Our starting design was a helical minibinder of 68 residues, set against helices, strands and loops of peptidase S51 from Actinomycetes. Every structure and outcome here was predicted by computation, and none was measured.

The target: MTTRRMLLVSLGLGRVPEFVSGEIKGKVLAFVPTAATPYEDRSFVERDRIALAGMGFDVRDVPLEGKNVETLRDELAEVEVLFVAGGNSFYLLQEVKSSGFDVVLEELLDRGVPYIGASAGAILVGPDLRPVTTLDDPGAASALNDMTGLGLVNFVTLPHYGVENYLPEYHSIIKRYQDELDLIPLRNDQAVDVTGSEHAVVDSAE

The starting binder: MTLEEQVLELTPEELKEYGEYVKKFLKIFQNEEAPEGVDVDNFTEEDFLKFPDDAQKELANYAYYVSQ

In silico complex, binder last:
Amino acid sequence: MTTRRMLLVSLGLGRVPEFVSGEIKGKVLAFVPTAATPYEDRSFVERDRIALAGMGFDVRDVPLEGKNVETLRDELAEVEVLFVAGGNSFYLLQEVKSSGFDVVLEELLDRGVPYIGASAGAILVGPDLRPVTTLDDPGAASALNDMTGLGLVNFVTLPHYGVENYLPEYHSIIKRYQDELDLIPLRNDQAVDVTGSEHAVVDSAE
Amino acid sequence: MTLEEQVLELTPEELKEYGEYVKKFLKIFQNEEAPEGVDVDNFTEEDFLKFPDDAQKELANYAYYVSQ
Repeated sequence: MTTRRMLLVSLGLGRVPEFVSGEIKGKVLAFVPTAATPYEDRSFVERDRIALAGMGFDVRDVPLEGKNVETLRDELAEVEVLFVAGGNSFYLLQEVKSSGFDVVLEELLDRGVPYIGASAGAILVGPDLRPVTTLDDPGAASALNDMTGLGLVNFVTLPHYGVENYLPEYHSIIKRYQDELDLIPLRNDQAVDVTGSEHAVVDSAE
Repeated sequence: MTLEEQVLELTPEELKEYGEYVKKFLKIFQNEEAPEGVDVDNFTEEDFLKFPDDAQKELANYAYYVSQ
């Protein structure tokens, strides 16, 4: 059994080269842009794609909409790094479950393929999406009836923490959930490095 | 008066109760550590001042907003 590796990013991708380790150039990276589908302005996703390509990855888009486990296994057969981009957390969860990406994701993790989740992609792998209902619109996921996350980690990341005019909203979330859930607020230059059952908050420069 | 300056106005009894906020803060904000010698169970003004300036500000923000 291979130890699972995950990097749960708020915004900055600066930790990615150290996290992946070894030579990056030419490494096949599957880029899942699905969380951004509900938005007209997807420039934030394009910035991430460009940054990863600039690091030397062979970036391949793998949108989840309309796919199934068999198709995803085929498309992800040669993947060496998995990246799930930000956007609407609830829409992402809906498409993850309807496509069976949750099944394929665990298979990849167990084979030693590292996972990188940014924003919505970091929230996805936690136990519970309820804390972010005031940050992302659950209405983007009309078929979603359960806000349980994938539960691959036992904590909930709160990305984009620390912007002054949003502090009251984030602290309201913390107040409401801190006694029920393990919360990890992440500034935009922070990430959680996960190795098996252990984790640490690390710097991840924008 | 900043929120961290307001902590310095608390009575010793209020600071002992403040220790419960410090415990929760350190559990949530895992990049922060209690400085050497801090006693969160009998929290004092001296203990608060042992935190770096940025951590004092973050702790004071946390405690203020969650106590509302």

Two stretches of the binder made contact. On helix 2, K24 and K27 formed salt bridges with the target's D179 and D182, while I28 and the loop residues F29 and Q30 gathered around the target's I184 and P185. On binder helix 4, E58 reached target Y161, and Y62, Y65 and V66 lay along the target helix carrying H171, K175 and Q178. This design was our initial running best.

## Variant 1

We began with K24E/F29V/E58D, and predicted binding was far weaker, with no reliable placement of the binder. K24E put an acid opposite target D179, F29V removed a ring from target Y161 and P185, and E58D shortened Y161's hydrogen-bond partner. Any of them could have been responsible.

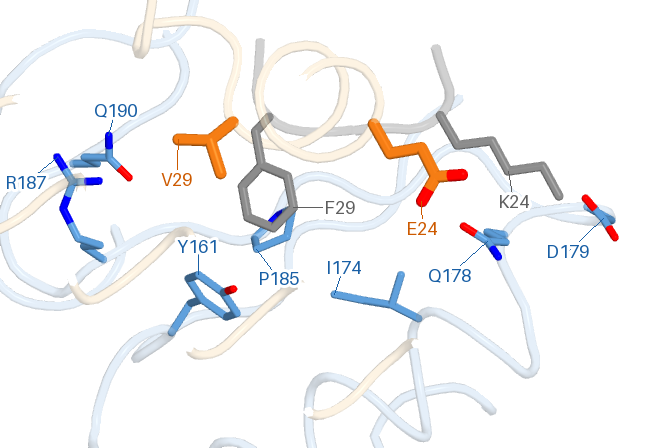
F29V and K24E, with old side chains gray, new ones orange, and target residues, including Y161, D179 and P185, blue. These views use one predicted model apiece and draw its polar contacts as dashes; the discussion ignores those that don't recur across predictions.

## Variant 2

V66L was predicted to be deleterious. Valine had rested against target K175, and with leucine the binder's position became uncertain. Perhaps a longer hydrophobic side chain fitted poorly at this end of helix 4.

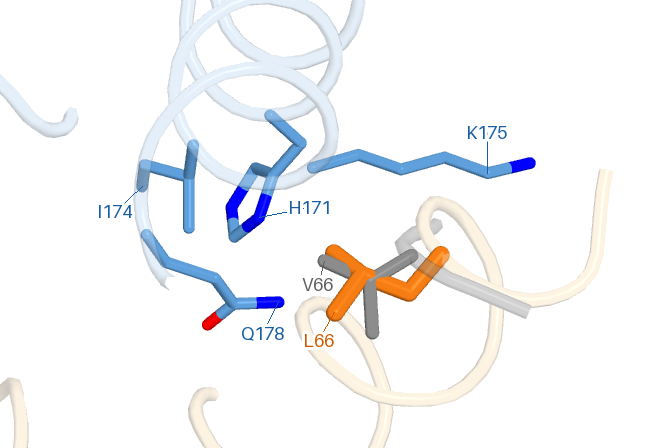
V66L beside target H171, I174, K175 and Q178.

## Variant 3

K24N brought a large predicted loss. Short, neutral asparagine could not keep the salt bridge to target D179, and no convincing complex emerged. Losing a positive charge near the target's acids may have mattered, especially in so acidic a binder.

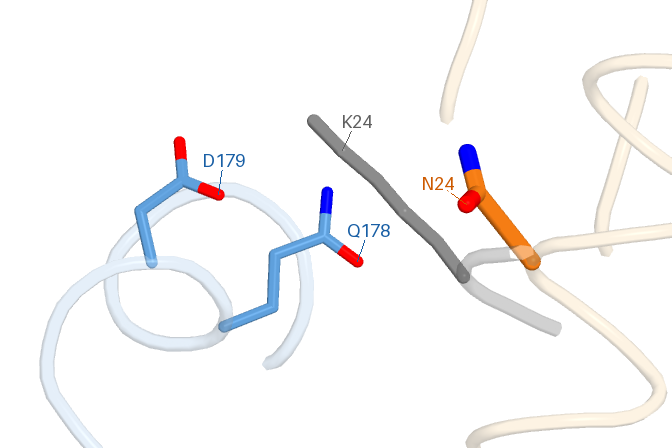
K24N with target Q178 and D179.

## Variant 4

With Y65Q, the design was much less likely to bind, by the model. The tyrosine on helix 4 had covered target P168 and H171, whereas glutamine gave no dependable arrangement. A flexible amide was probably a poor substitute for a flat face against those two rings.

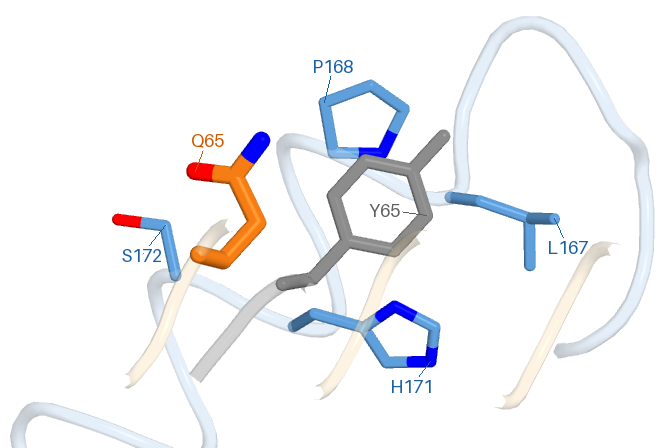
Y65Q near target L167, P168, H171 and S172.

## Variant 5

At the same position, Y65N weakened predicted binding. Asparagine still touched target H171 and added a hydrogen bond to it, but the contact with P168 was gone. That bond may explain why it cost less than glutamine, though it apparently could not replace the ring.

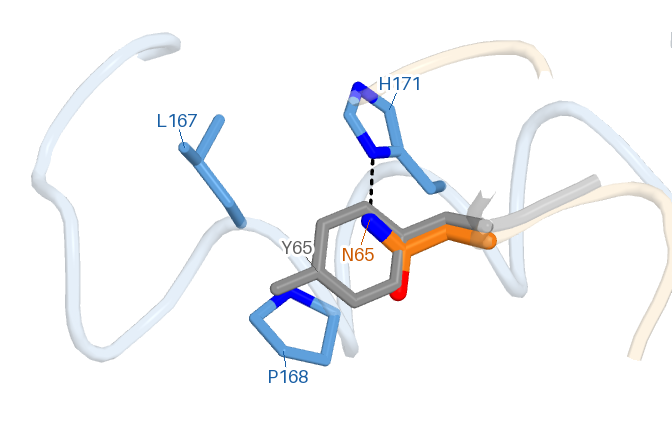
Y65N with target L167, P168 and H171.

## Variant 6

Back on helix 2, K27T was predicted to be strongly deleterious. Lysine had paired with target D182, and with threonine the model could not place the binder securely. Lost charge was one plausible cause, and threonine's poor fit to helices another.

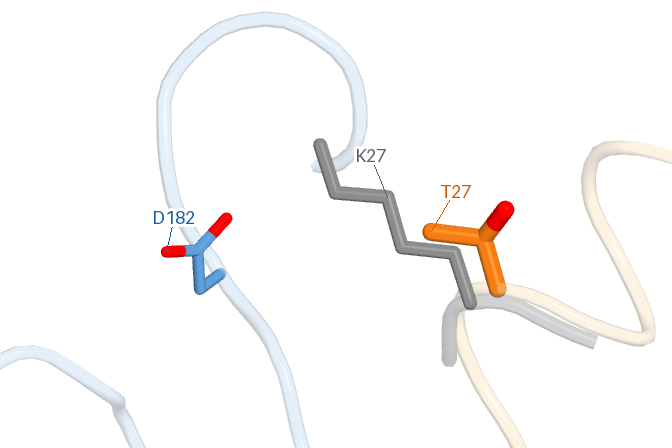
K27T and target D182.

## Variant 7

V22A/I28L/N61E gave a predicted loss. Binder position 22 had no consistent target contact either way, and position 61 only brushed target L167 and H171. Leucine at 28 kept target P185 but exchanged Q178 for I174 and L183. Elsewhere, binder Y62 gained contact with target H171, while binder E58 lost its hydrogen bond to target Y161. That lost bond may have contributed, but no one mutation could be blamed.

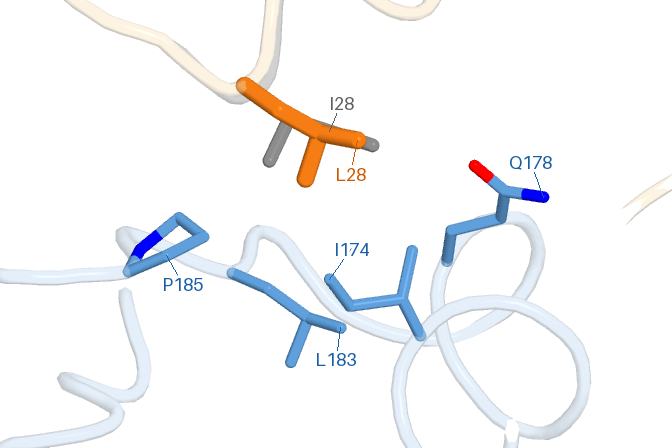
I28L among target I174, Q178, L183 and P185.

## Variant 8

For K24E/I28V/V66I, predicted binding fell sharply. The mutations reversed the charge facing target D179, trimmed the side chain on Q178 and P185, and enlarged the one on K175. Without a trustworthy structure, we could not see what became of those contacts.

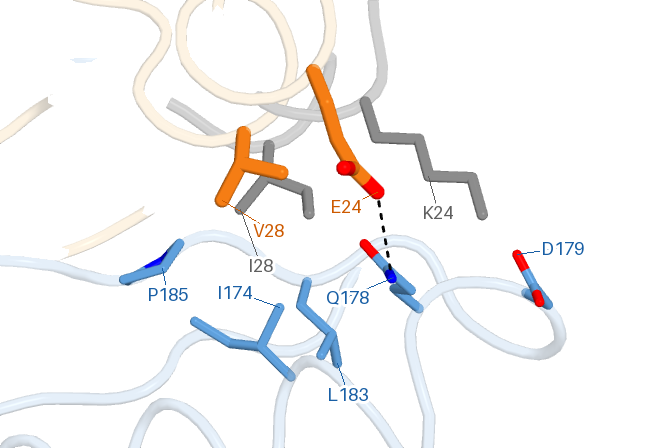
I28V and K24E with target Q178, D179 and P185.

## Variant 9

F29I/Y62E/Y65W made binding far less likely, by the model, and left the complex unresolved. Three aromatic contacts changed together: F29 on target Y161 and P185, Y62 on target I174 and Q178, and Y65 on target P168 and H171. Removing two rings may have sufficed, so tryptophan itself could not be judged.

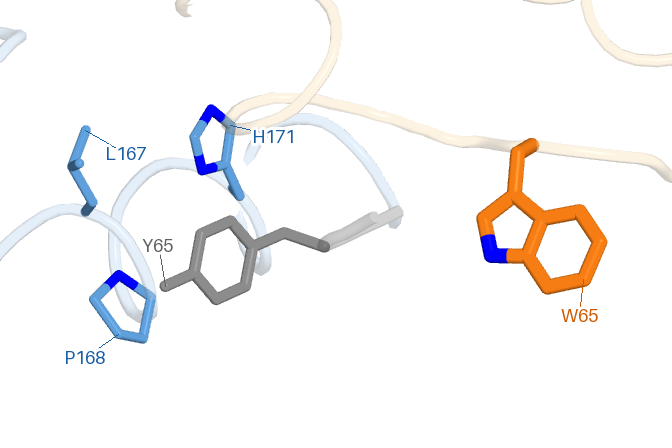
Y65W, laid onto the earlier design's pose, with target L167, P168 and H171.

## Variant 10

E58R produced a large predicted loss, with no clear binding geometry. Glutamate on helix 4 had both leaned on target Y161 and hydrogen-bonded to it. Arginine cannot accept a hydrogen bond as a carboxylate does, and nearby target R187 may have repelled it.

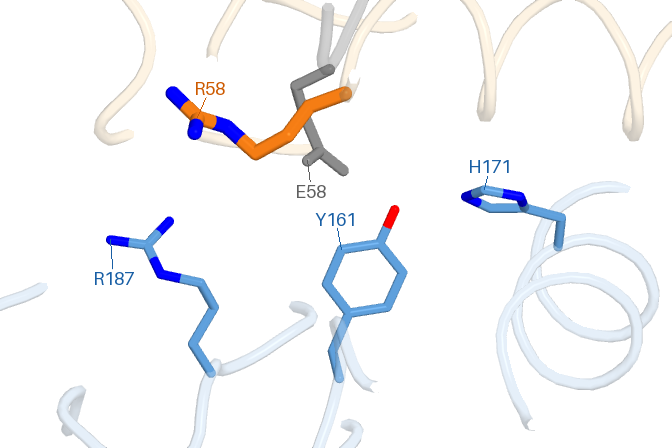
E58R near target Y161, H171 and R187.

## Variant 11

Predicted binding was much weaker for K24T/K27R/F29I, and the new contacts could not be read. Arginine preserved the charge facing target D182, but threonine removed the one facing D179, and isoleucine replaced the ring on Y161 and P185. Those two seemed likelier causes, though neither was isolated.

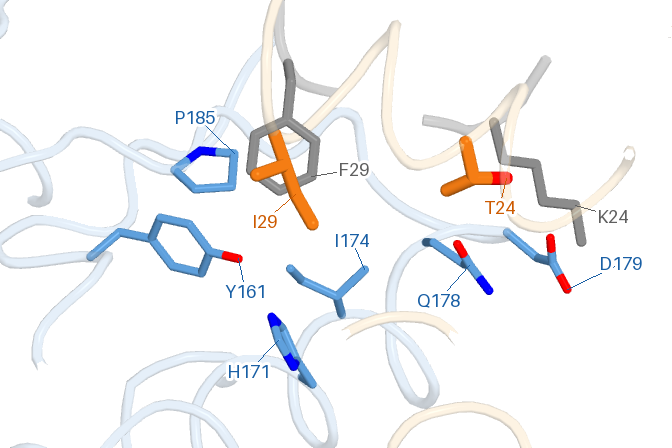
F29I and K24T with target Y161, D179 and P185.

## Variant 12

K24M/F29M/Y62R was predicted to be highly deleterious, and the binder found no settled position. It gave up the lysine paired with target D179, along with the rings on target P185 and I174. Flexible methionine and arginine perhaps could not reproduce that packing.

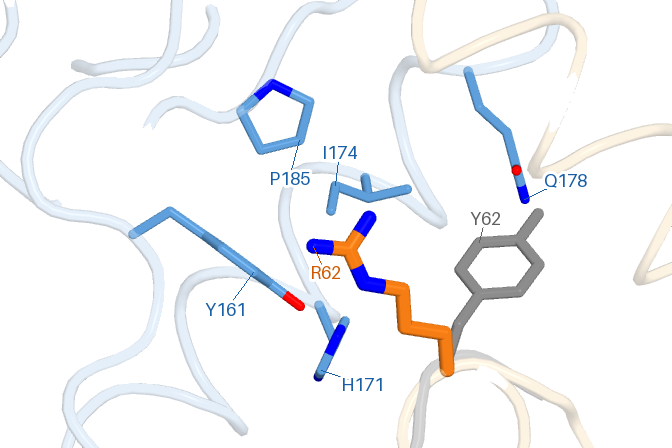
Y62R, laid onto the earlier design's pose, with target H171, I174 and Q178.

## Variant 13

E58Q/N61Q/Y65Q, all on helix 4, led to a steep predicted loss and no credible complex. The original residues had held target Y161, grazed L167 and H171, and covered P168 and H171, respectively. Y65Q had been very costly alone, so it might have accounted for this.

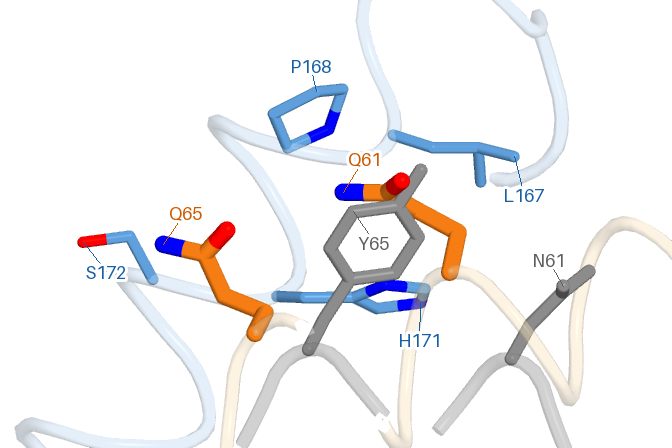
Y65Q and N61Q beside target L167, P168 and H171.

## Variant 14

Q68N was predicted to be neutral and was not kept. Both residues, at the binder's C terminus, made a backbone hydrogen bond with target K175, which probably explained why side-chain length mattered little.

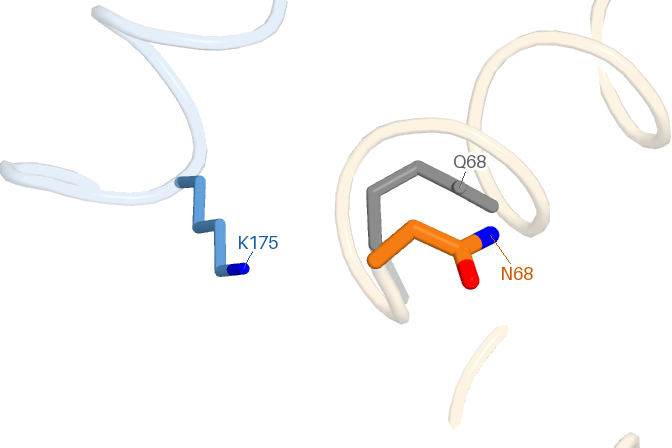
Q68N and target K175.

## Variant 15

With V66Y, predicted binding was far weaker. A bulky ring replaced the compact valine against target K175, and the model lost confidence in the placement. Taken with leucine, this suggested that position 66 had little use for extra bulk.

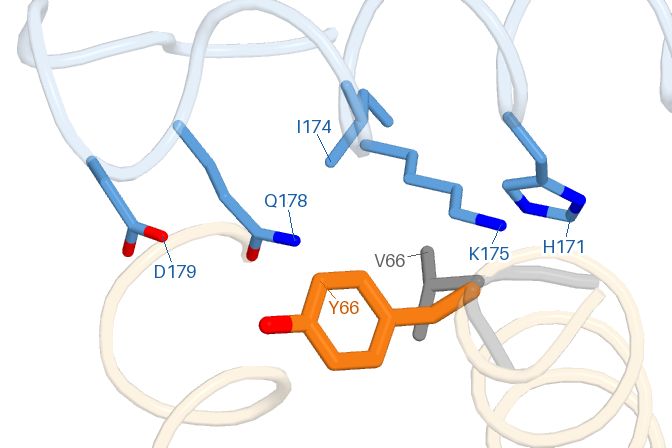
V66Y near target K175, Q178 and D179.

## Variant 16

Q30M/N31F/Y65I left the design much less likely to bind, by the model, with no interpretable interface. Binder Q30 had lain on target I184 and hydrogen-bonded to H199, while binder N31 had skimmed target R187, Q190 and V201. Losing that bond, or the ring over target P168 and H171, could have been the cause.

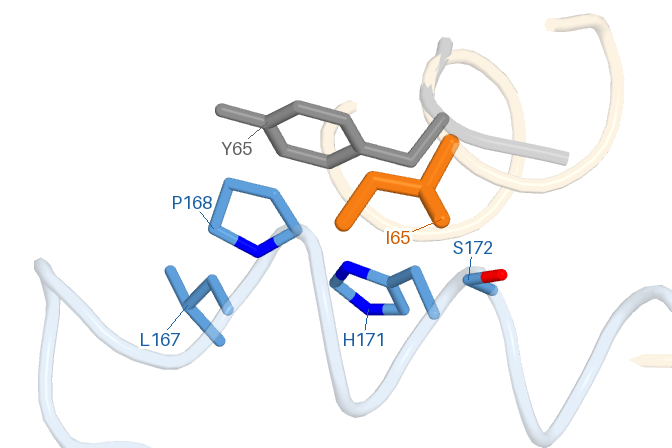
Y65I, laid onto the earlier design's pose, with target L167, P168 and H171.

## Variant 17

V66D brought a large predicted gain and replaced the starting design as the running best. Where valine had simply touched target K175, aspartate made a backbone hydrogen bond with it and a hydrogen bond to target Q178. A short acid plausibly suited this polar spot beside a lysine.

Binder Y62 also gained contact with target H171, while binder K24 lost its salt bridge to target D179. That bridge was evidently dispensable here, so it may not have been the whole explanation for K24N.

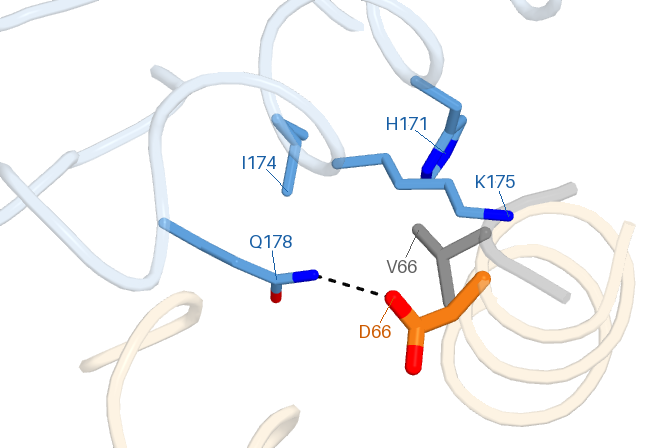
V66D beside target H171, I174, K175 and Q178.

## Variant 18

Added to V66D, L3K/K27R/E32Y was predicted to be beneficial and became the running best. Position 3, on helix 1, had no lasting target contact before or after. Arginine at 27 gave up the salt bridge to target D182 and only grazed Q178, and tyrosine at loop position 32 made a faint new contact with target R187. Binder Y62 lost its packing against target I174.

These contacts did not explain the gain. The binder became less negative overall, which may have helped, but no single mutation could take the credit.

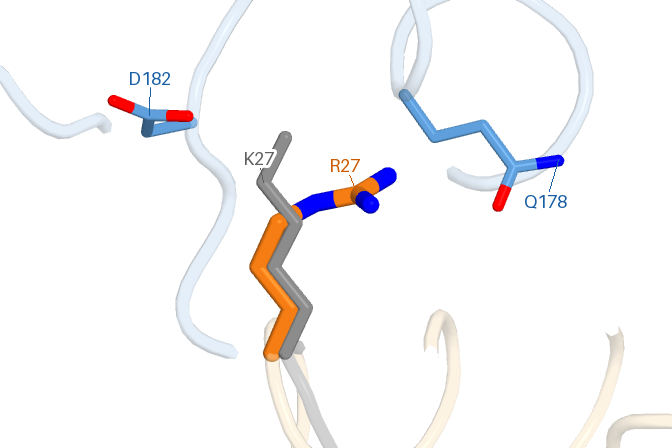
K27R with target Q178 and D182.

## What this target wanted

The overall best design carried L3K/K27R/E32Y/V66D, with a confidently modelled interface and far stronger predicted binding than the start.

Its sequence: MTKEEQVLELTPEELKEYGEYVKKFLRIFQNYEAPEGVDVDNFTEEDFLKFPDDAQKELANYAYYDSQ

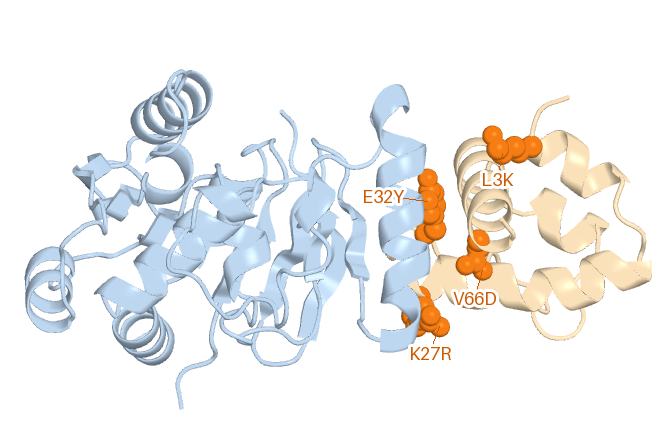
The whole final complex, with the target pale blue, the binder pale orange, and side chains that differ from the start as orange spheres.

So what did the predictions favor? Along the target helix, the clearest preferences were a short acid at binder position 66, bonding with target K175 and Q178, and tyrosine at 65 over target P168 and H171. Binder N61 and Y62 added hydrogen bonds to target H171 and Q178, respectively, and glutamate at 58 held target Y161. Position 68 accepted either amide.

Around target P185, the favored design kept hydrophobic I28 and aromatic F29, with binder Q30 on target I184 and H199 and binder N31 on target V201. These four, like 61 and 62, were changed only in combination, so their individual needs remained less certain. Positive side chains at 24 and 27 appeared useful even without lasting salt bridges.

The predictions argued against larger hydrophobic residues at 66, amides at 65, a reversed charge at 58, and short neutral residues at 24 or 27. They favored a binder that kept its aromatic packing and met the target's K175 and Q178 with a small, acidic hydrogen-bond partner.